The target is a bacterial anti-sigma factor antagonist, or possibly one domain of it. The antibody Fv described here addresses a mostly helical surface where hydrophobic side chains lie among a few charged ones. All structures and outcomes below are model predictions, and none comes from an experiment.

Target sequence: MEIISSQFKHCDVVKVVGRLDSSTAPALIDQLNKITDENRYKIVMDFSELTFISSAGLRVLISTLKNCKRYNRGELVLASLAPNILSVFDLAGFTVIFKIYPDVLTAVGAF

Starting Fv: VH: EVQLVESGGGLVQPGGSLRLSCAASGFTISKYIMHWVRQAPGKGLEWVGWIYLKADLTDYADSVKGRFTISADTSKNTAYLQMNSLRAEDTAVYYCARAKGGFDYWGQGTLVTVSS VL: DIQMTQSPSSLSASVGDRVTITCRASQDIPDVLAWYQQKPGKAPKLLIYSQGKLQSGVPSRFSGSGSGTDFTLTISSLQPEDFATYYCQQIHYAEKTFGQGTKVEIK

Predicted starting complex, target first:
């Protein structure tokens, strides 16, 4: 798994390449915590090269979403989900929780 | 067997308050996203809001934000809709629904009438 | 927010007809859309969810398709029990908006 983080004027974009599972989830939460520890709470997850996500990965996203939404200070949104990844969110019922955009540009523009 | 039962509907004056209950059986509500949906007489469906207890998250439609609050009690396996500052346009049948790949189970609904 | 517009608002059909109902989103959404059937005095019933998946217990004559902004519910051979109102729903954006409904009536 590779994580590429970019800071933009109004948000951060975090790209995840490869698998997000129980063995790789700790690296992602560490990166997301770096952002939120600097009081930045507007995050776009770029999932264009995400190939797999487990329940451990979903828990990281939920935990970070909760942190970002506290006191109405931001949100974590998702972008560029492949059909198989979108299906995982949908079957878990999480498409109703996360704002999901077709691409990163659209997600960034929504901040 | 999955079952949802709404209760607490009735007649209330504008500006009044009412609390609806959604008692669940056959599943644990904290494992699902619970939704409220309403339908004004002769009209279509309107989403009201949701709660996900596992993450302590809620969200609401703009039409009810600030007036309605969704909560739940896991010991009673029950979700609640607290409706304050009620208006005539809030008159509807209120449904609760479970979300997993769509809203797969719905209660029978409870009627709320807001009239002077 | 995303507006969902159904067409037609109503239609008349005979048993055995192929029925098509269209749902259009005001902007592109992921290919995850729900369809519901509602009969008078009853709660809605889920028909189609996810990327066109059929809910358990729903007859195979129901199918969902579409992408981007345009989505379709098809009933391949209308049965007497299919006369109802049908709703689409997008579930991707904060407000989980429904279409205004399509009433399917007996001709």
């Amino acid at each position: 798994m590779e994580i590429i983080s970019s800071q933009f004027k109004h948000c951060d974009v975090v790209k995840v390449v490869g698998r997000l599972d129980s063995s790789t989830a700790p690296a992602l939460i560490d990166q997301l915590n770096k952002i939120t520890d600097e009081n930045r709470y507007k995050i776009v997850m770029d999932f264009s090269e995400l190939t797999f996500i487990s329940s451990a990965g979903l828990r990281v996203l939920i935990s970070t979403l909760k942190n970002c939404k506290r006191y109405n200070r931001g949100e974590l949104v998702l972008a560029s989900l492949a059909p198989n990844i979108l299906s995982v969110f949908d079957l878990a019922g999480f498409t109703v929780i996360f704002k999901i955009y077709p691409d990163v540009l659209t997600a960034v523009g929504a901040f | 067997e999955v079952q949802l039962v709404e209760s607490g509907g009735g007649l209330v004056q504008p500006g009044g308050s009412l609390r609806l209950s959604c008692a669940a059986s056959g599943f644990t509500i904290s494992k699902y996203i619970m939704h409220w949906v309403r339908q004004a007489p002769g009209k279509g469906l309107e989403w009201v809001g949701w709660i996900y207890l596992k993450a302590d998250l809620t969200d609401y439609a703009d039409s009810v934000k600030g007036r309605f609050t969704i909560s739940a009690d896991t010991s009673k396996n029950t979700a609640y809709l607290q409706m304050n500052s009620l208006r005539a346009e809030d008159t509807a049948v209120y449904y609760c629904a479970r979300a997993k790949g769509g809203f797969d189970y719905w209660g029978q609904g409870t009627l709320v009438t807001v009239s002077s | 927010d995303i507006q969902m517009t159904q067409s037609p608002s109503s239609l008349s059909a005979s048993v055995g007809d192929r029925v098509t109902i269209t749902c259009r989103a005001s902007q592109d959404i992921p290919d995850v859309l729900a369809w519901y059937q509602q009969k008078p005095g009853k709660a809605p019933k889920l028909l189609i969810y996810s990327q066109g998946k059929l809910q358990s217990g729903v007859p195979s004559r129901f199918s969902g398709s579409g992408s981007g902004t345009d989505f379709t519910l098809t009933i391949s051979s209308l049965q007497p029990e299919d006369f109802a109102t049908y709703y689409c729903q997008q579930i991707h954006y904060a407000e989980k908006t429904f279409g205004q409904g399509t009433k399917v009536e007996i001709k």

Heavy- and light-chain residues carry the prefixes H: and L:, while target residues have none. Numbering is sequential along each chain. The starting Fv is the first running best.

## Step 1

L:Pro30→Leu, L:Gln51→Phe and L:Ala94→Pro are made together. L:Pro30 rests against Leu86 and Ile100, L:Gln51 hydrogen-bonds to the Pro83 backbone, and L:Ala94 grazes Lys99.

The variant ranks worse and cannot be placed reliably. Losing the glutamine's hydrogen bond may contribute, as may moving a proline from one loop to another.

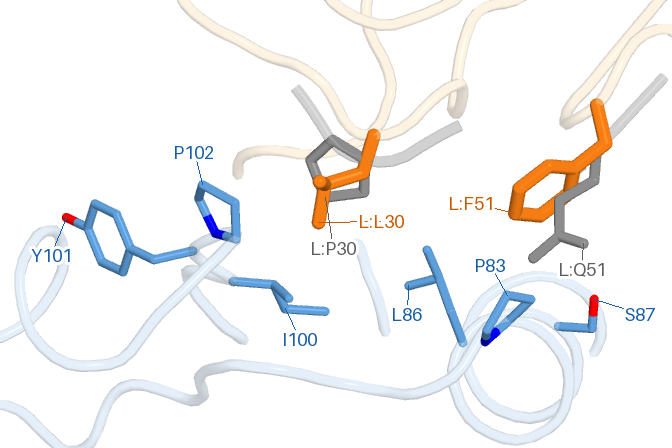
L:Pro30→Leu and L:Gln51→Phe near Pro83, Leu86 and Ile100, with old side chains gray, new ones orange and target residues blue. Here and below, any dashes link polar atoms that lie close in one sampled model; the text follows the consensus of the predictions, so the two can differ.

## Step 2

H:Tyr52→Asp replaces a CDR-H2 ring that lies against Phe94 and Ile97.

The substitution is predicted to weaken binding, and no dependable complex emerges. A short, charged side chain is probably a poor cover for these hydrophobic residues.

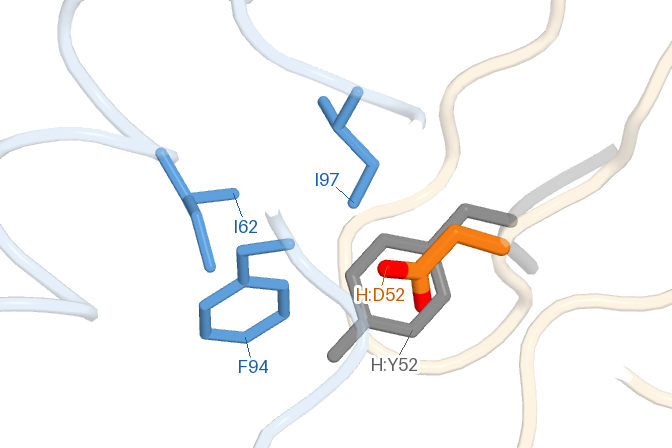
H:Tyr52→Asp beside Ile62, Phe94 and Ile97.

## Step 3

H:Tyr52→Arg accompanies H:Phe103→Tyr and L:Pro30→Val. H:Tyr52 covers Phe94 and Ile97, H:Phe103 just reaches Val96, and L:Pro30 meets Leu86 and Ile100.

Affinity is expected to fall, and the binding geometry is uncertain. Charge of either sign may be unwelcome at H:52, although the other substitutions could share responsibility.

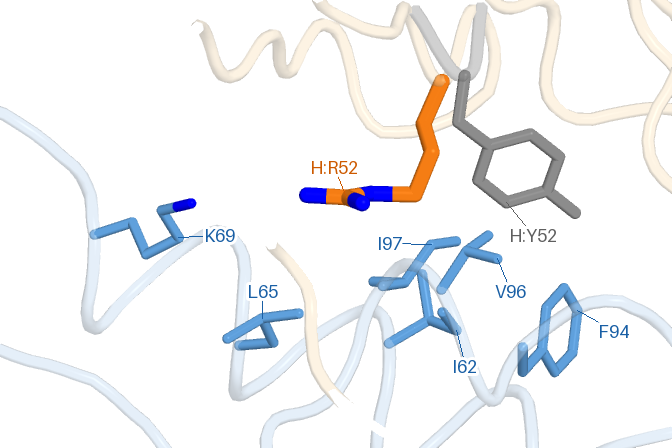
H:Tyr52→Arg superposed on the earlier pose, with Ile62, Phe94 and Ile97.

## Step 4

This step combines H:Lys100→Phe, L:Pro30→Arg and L:Ile91→Asn. H:Lys100 skims Asp90, Leu91 and Gly93, L:Pro30 contacts Leu86 and Ile100, and L:Ile91 lies against Thr95 and Val96.

The modelled interface improves greatly, and the variant becomes the running best. In a shifted pose, H:Phe100 settles against Leu91, L:Arg30 keeps the Leu86 contact while forming a salt bridge with Asp90, and the L:Asn91 backbone hydrogen-bonds to Thr95. H:Gly101 gains a backbone bond with Leu91, and H:Ala55 one with Lys66. Matching a ring to a leucine and a cation to an aspartate plausibly helps, but no substitution can be credited individually.

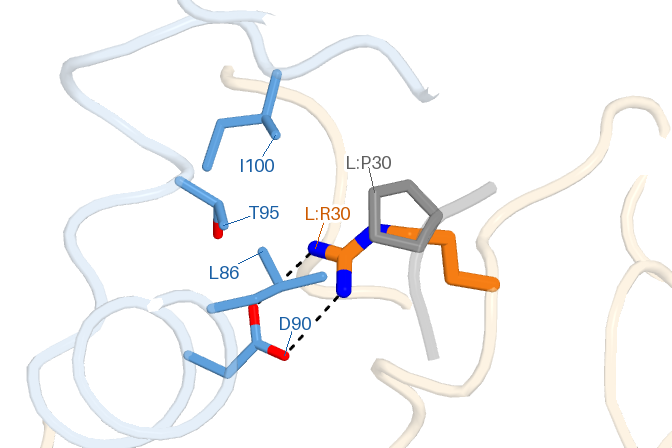
L:Pro30→Arg with Leu86, Asp90, Thr95 and Ile100.

## Step 5

H:Ile33→Arg, H:Leu57→Lys and L:Asn91→Leu come next. H:Ile33 sits over Gly93, Phe94, Val96 and Ile97, H:Leu57 leans on Lys66, and the L:Asn91 backbone bonds to Thr95.

Predicted binding weakens sharply, leaving no trustworthy pose. In the earlier geometry, arginine would bring charge into a hydrophobic patch and lysine would face another lysine; either could be costly.

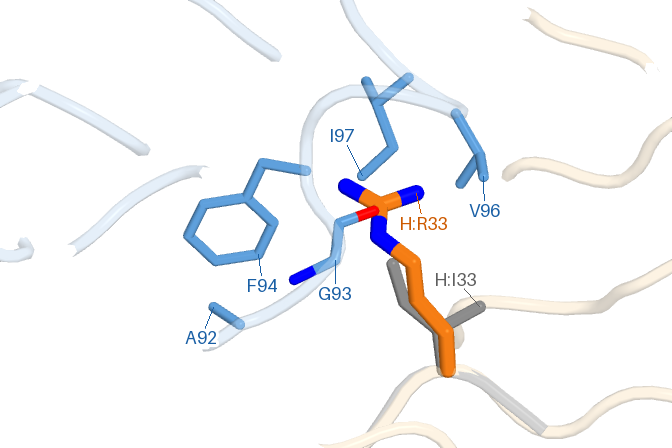
H:Ile33→Arg superposed on the earlier pose, with Gly93, Phe94, Val96 and Ile97.

## Step 6

L:Ala94→Ser adds a hydroxyl to a CDR-L3 residue in marginal contact with Thr95 and Val96.

The design ranks worse. The serine finds no lasting partner, and L:Arg30 exchanges its Asp90 salt bridge for a hydrogen bond to the Leu81 backbone. In this version of the loop, the added polarity seems to earn nothing.

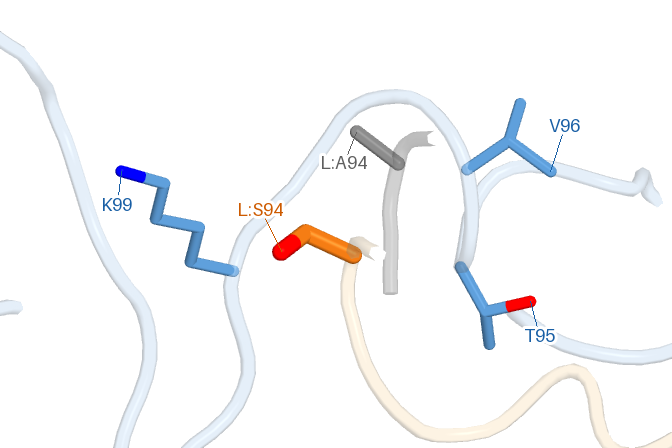
L:Ala94→Ser near Thr95, Val96 and Lys99.

## Step 7

L:Ala94→Ser is now paired with L:Tyr93→Thr and L:Lys96→Leu. L:Tyr93 and L:Ala94 only brush Thr95, the alanine also grazing Val96, and L:Lys96 lies against Val96.

The combination is expected to enhance affinity substantially and becomes the running best. L:Thr93 makes a backbone-to-backbone bond with Thr95, contacts Ile100 and hydrogen-bonds to its backbone. L:Ser94 pairs its backbone with those of Thr95 and Phe98 and touches Lys99, while L:Leu96 gives Val96 a nonpolar partner. L:Arg30 again bonds to Leu81.

Since the serine alone was unfavorable, the gain needs one or both of its companions. They may let CDR-L3 lie close enough for main-chain pairing.

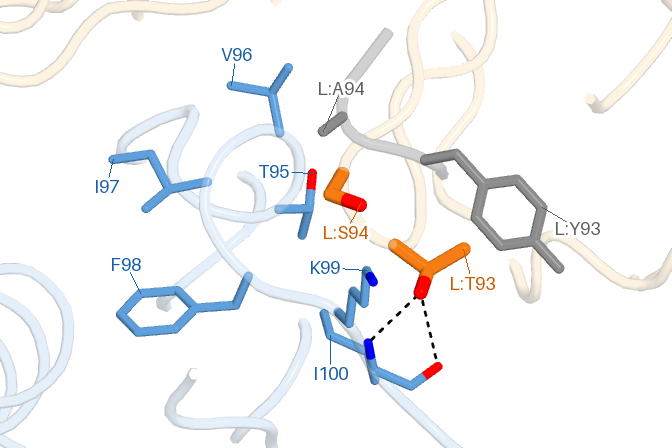
L:Tyr93→Thr and L:Ala94→Ser along the target segment from Thr95 to Ile100.

## Step 8

H:Leu57→Gln makes a polar residue of the leucine resting on Lys66.

The modelled interface deteriorates markedly. Glutamine only skims Lys66 and Lys69, and the hydrogen bonds from H:Ala55 to Lys66 and from L:Arg30 to Leu81 disappear. Leucine may steady CDR-H2 against the aliphatic part of the lysine, though the local contacts hardly explain so large a drop.

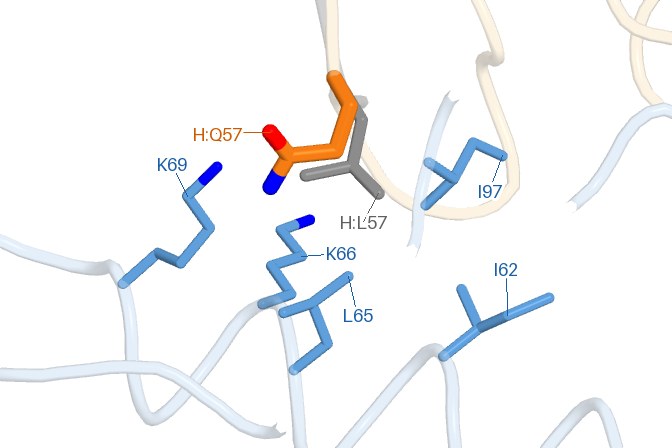
H:Leu57→Gln near Leu65, Lys66 and Lys69.

## Step 9

The substitutions are H:Ile33→Met, L:Val32→Tyr and L:Glu95→Val. H:Ile33 contacts Gly93, Phe94 and Ile97, L:Val32 fits among Leu86, Asp90 and Thr95, and L:Glu95 is at the fringe of Val96.

Together they are predicted to weaken binding severely. Methionine reaches Val96 but leaves Phe94, and L:Val95 has no stable contact. Tyrosine hydrogen-bonds to Asp90, yet L:Ser50 loses its own bond there, and both L:Tyr32 and L:Arg30 are out of contact with Leu86. The larger ring may be displacing its neighbors.

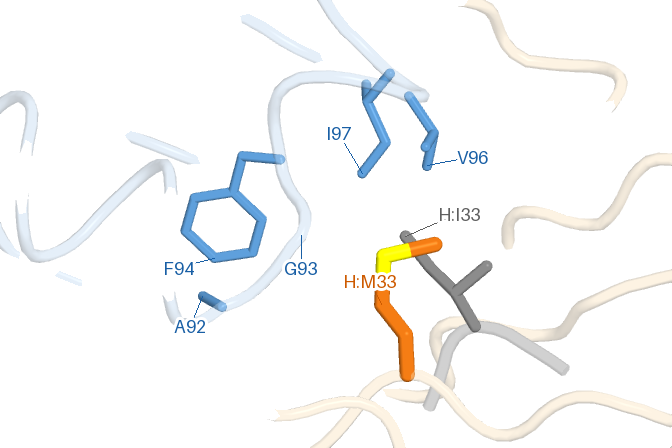
H:Ile33→Met over Gly93, Phe94, Val96 and Ile97.

## Step 10

L:Asn91→Asp turns an amide into a carboxylate at a residue whose backbone bonds to Thr95.

The variant ranks far worse, with no credible placement on the target. Because the shape scarcely changes, repulsion from nearby Asp90 or burial of the charge is the likely cause.

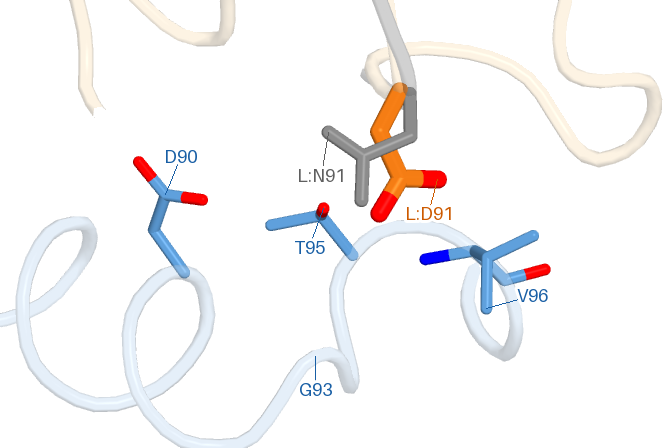
L:Asn91→Asp superposed on the earlier pose, with Asp90, Thr95 and Val96.

## Step 11

H:Leu57→Ile, H:Gly101→Phe and L:Thr93→Asp are introduced at once. H:Leu57 touches Lys66, H:Gly101 pairs with the Leu91 backbone, and L:Thr93 hydrogen-bonds to the backbones of Thr95 and Ile100.

A large loss of affinity is expected. H:Ile57 contacts Lys66 and Ile97, H:Phe101 meets Asp90 and Leu91, and L:Asp93 touches Lys99. However, the hydrogen bonds made by the glycine and threonine are gone, and the new side-chain contacts apparently do not compensate.

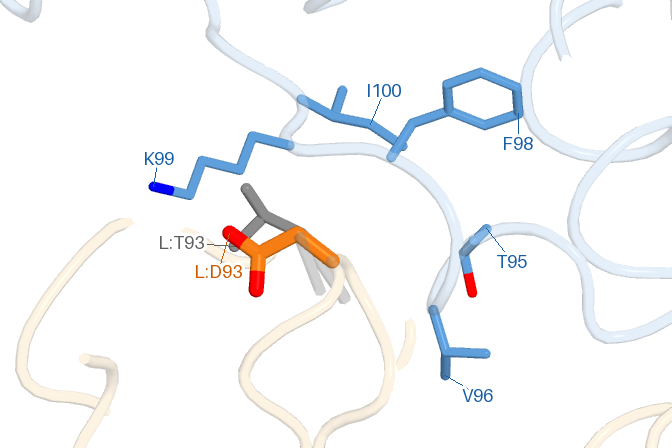
L:Thr93→Asp near Thr95, Lys99 and Ile100.

## Step 12

L:His92→Phe exchanges the CDR-L3 ring that lies against Ile100.

This is predicted to strengthen binding, and the variant takes over as the running best. Phenylalanine keeps the Ile100 contact, and its less polar ring probably suits isoleucine better. L:Asn91 gains a hydrogen bond to Asp90 and H:Tyr52 regains Ile97. The gain comes even though H:Ala55 and H:Leu57 draw back from Lys66 and L:Thr93 loses its bond with Thr95.

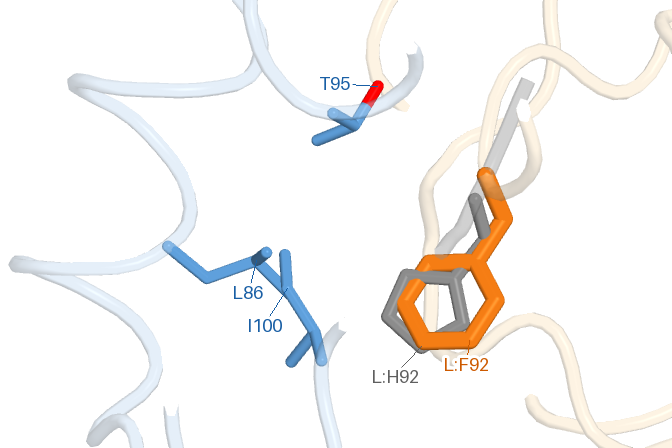
L:His92→Phe with Leu86, Thr95 and Ile100.

## Step 13

L:Tyr49→Leu, L:Asn91→Ser and L:Leu96→Ile are applied jointly. Framework residue L:Tyr49 grazes Leu91, L:Asn91 bonds to Asp90 and Thr95, and L:Leu96 contacts Val96.

The modelled interface deteriorates. L:Ile96 still meets Val96, but L:Leu49 has no consistent contact, and L:Ser91 retains only the backbone bond to Thr95. Serine may be too short to reach Asp90.

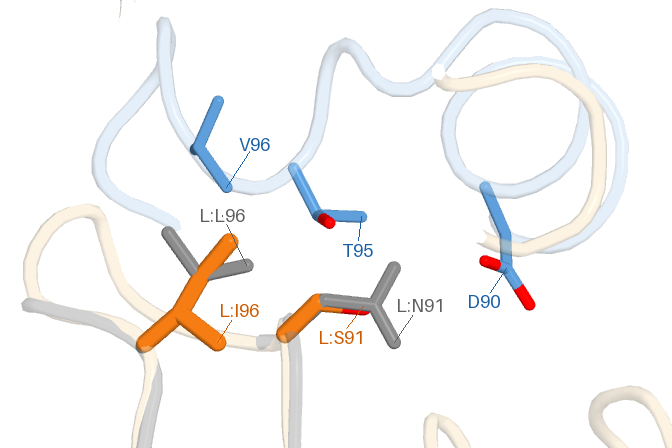
L:Asn91→Ser and L:Leu96→Ile beside Asp90, Thr95 and Val96.

## Step 14

This variant carries H:Trp50→Tyr, H:Ala99→Leu and L:Phe92→Asp. H:Trp50 spans Val96 and Ile97, H:Ala99 just reaches Ala92, and L:Phe92 covers Ile100.

It ranks much worse. H:Leu99 meets Gly93, but H:Tyr50 no longer reaches Ile97, and L:Asp92 leaves Ile100 for glancing contacts with Thr95, Val96 and Lys99. L:Arg30 also loses Leu81 and Leu86. Reduced hydrophobic coverage by both chains is a reasonable explanation.

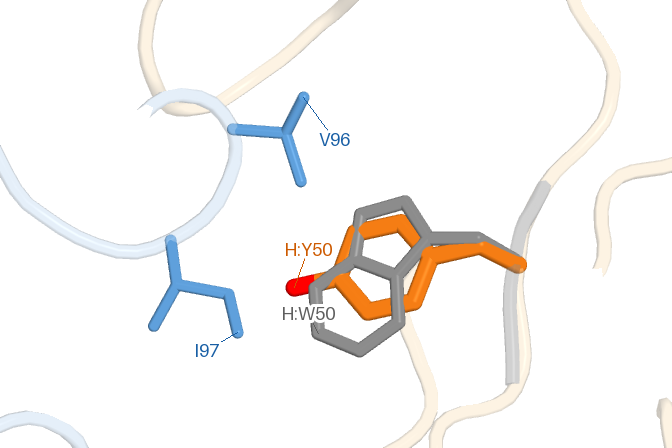
H:Trp50→Tyr beside Val96 and Ile97, with the earlier binder superposed on the new pose.

## Step 15

L:Ser50→Asp alters the CDR-L2 residue that hydrogen-bonds to Asp90.

Modelled binding becomes much weaker. The two carboxylates now sit close together, and L:Asn91 also loses its bond to Asp90, while L:Lys53 gains one to Ser87. Replacing a hydrogen-bond donor with a like charge probably disrupts the network around Asp90.

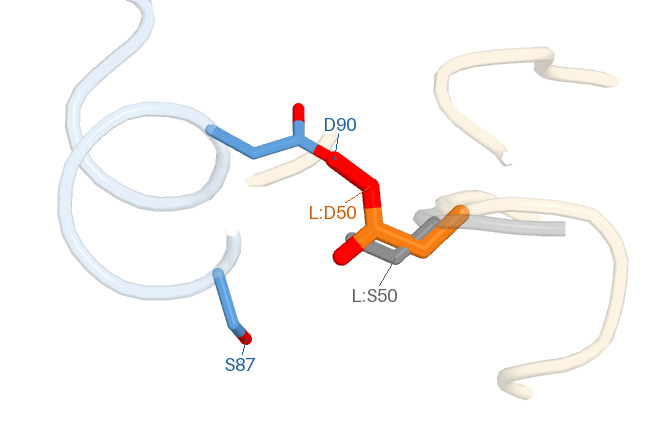
L:Ser50→Asp near Ser87 and Asp90.

## Step 16

H:Tyr52→Phe removes the hydroxyl from the ring that contacts Ile62, Phe94 and Ile97.

Expected affinity is essentially unchanged, so the running best keeps its tyrosine. Phenylalanine preserves the same contacts. Taken with the aspartate of step 2, this suggests that the ring matters and the hydroxyl is dispensable.

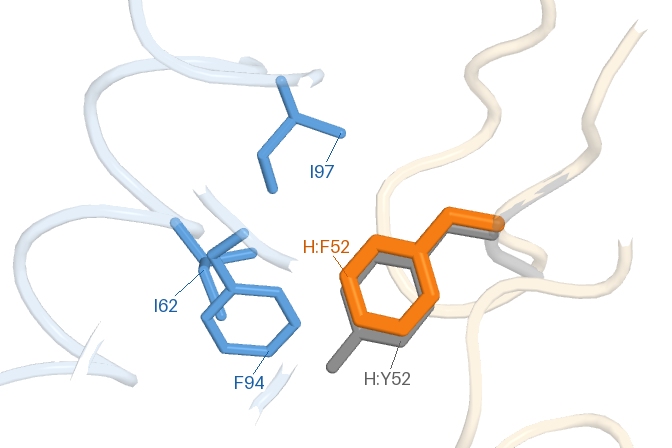
H:Tyr52→Phe against Ile62, Phe94 and Ile97.

## Step 17

H:Leu57→Tyr is combined with L:Asn91→Tyr and L:Leu96→Gly. H:Leu57 now only skims Leu65, Lys69 and Ile97, L:Asn91 bonds to Asp90 and Thr95, and L:Leu96 rests on Val96.

The set is expected to reduce affinity greatly. H:Tyr57 spreads across Ile62, Leu65, Lys66 and Ile97, but L:Tyr91 lacks the Asp90 bond and L:Gly96 leaves Val96. The light-chain losses may outweigh the extra coverage, whose own value remains unknown.

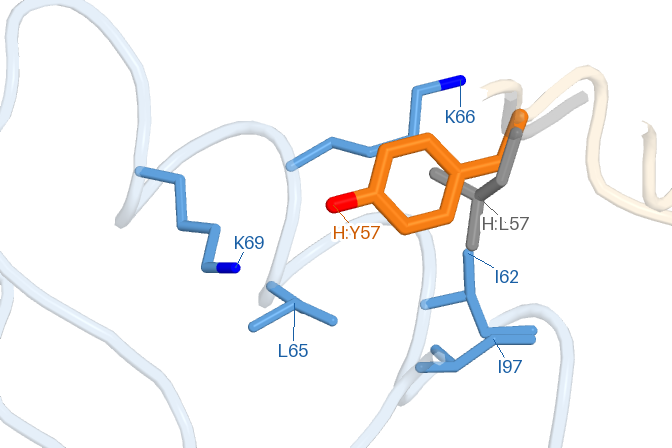
H:Leu57→Tyr near Ile62, Leu65, Lys66 and Ile97, with the earlier binder superposed on the new pose.

## Step 18

H:Lys54→Tyr, H:Ala55→Glu and L:Lys53→Ser change peripheral residues. H:Lys54 brushes Lys66, H:Ala55 grazes Ile62 and Lys66, and L:Lys53 just reaches Ser87.

The variant ranks about level with the running best and is not carried forward. H:Tyr54 hydrogen-bonds to Arg59, H:Glu55 contacts Ile62 and forms a salt bridge with Lys66, and L:Ser53 has no persistent partner. Polar pairs at the rim may gain little over contact with water, or be offset as H:Tyr52 leaves Ile62 and L:Val32 leaves Thr95.

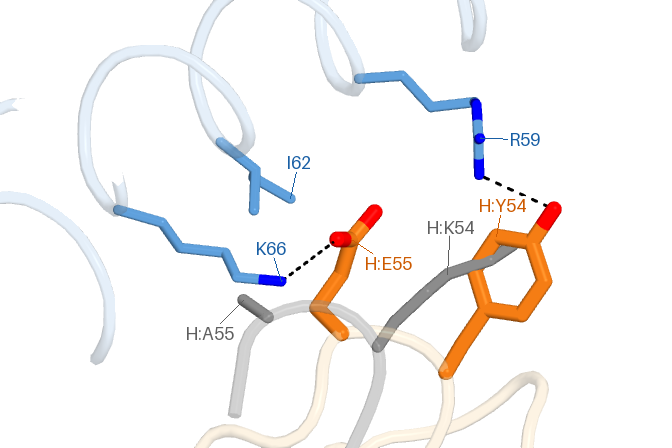
H:Lys54→Tyr and H:Ala55→Glu with Arg59, Ile62 and Lys66.

## The resulting design

The step 12 variant is the overall best, ranking far better than the start, with a confidently predicted interface. It carries H:Lys100→Phe, L:Pro30→Arg, L:Ile91→Asn, L:His92→Phe, L:Tyr93→Thr, L:Ala94→Ser and L:Lys96→Leu.

Final Fv: VH: EVQLVESGGGLVQPGGSLRLSCAASGFTISKYIMHWVRQAPGKGLEWVGWIYLKADLTDYADSVKGRFTISADTSKNTAYLQMNSLRAEDTAVYYCARAFGGFDYWGQGTLVTVSS VL: DIQMTQSPSSLSASVGDRVTITCRASQDIRDVLAWYQQKPGKAPKLLIYSQGKLQSGVPSRFSGSGSGTDFTLTISSLQPEDFATYYCQQNFTSELTFGQGTKVEIK

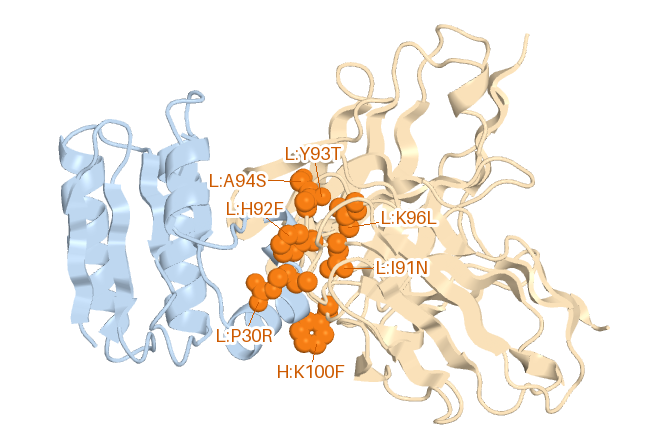
The whole final complex, with the target pale blue, the binder pale orange and side chains that differ from the start as orange spheres.

## What the target asks of a binder

The predictions favor hydrophobic cover for Ile62, Phe94, Val96 and Ile97, supplied by H:Ile33, H:Trp50, L:Leu96 and an aromatic ring at H:52. Phenylalanine suits Ile100 at L:92, and the best design places another at H:100 against Leu91. Of the retained substitutions, only L:His92→Phe improved the ranking when tried alone.

Around Asp90, the models prefer compact, neutral hydrogen-bond donors at L:Ser50 and L:Asn91, with the small L:Val32 alongside. Backbone contacts complete the fit: H:Gly101 pairs with Leu91, the L:Asn91 main chain bonds to Thr95, and L:Arg30 reaches the Leu81 backbone while lying against Leu86. L:Thr93 and L:Ser94 are supported only in combination with L:Leu96.

The predictions most clearly disfavor new acidic residues at L:50 and L:91, aspartate at H:52 and glutamine at H:57, although the existing L:Asp31 is tolerated near Asp90. Variants with added bulk at L:32 or H:101 also rank worse, with other substitutions present. Additional contacts at the rim bring no clear predicted benefit, so preserving the hydrophobic cover and the bonds to Asp90 takes priority.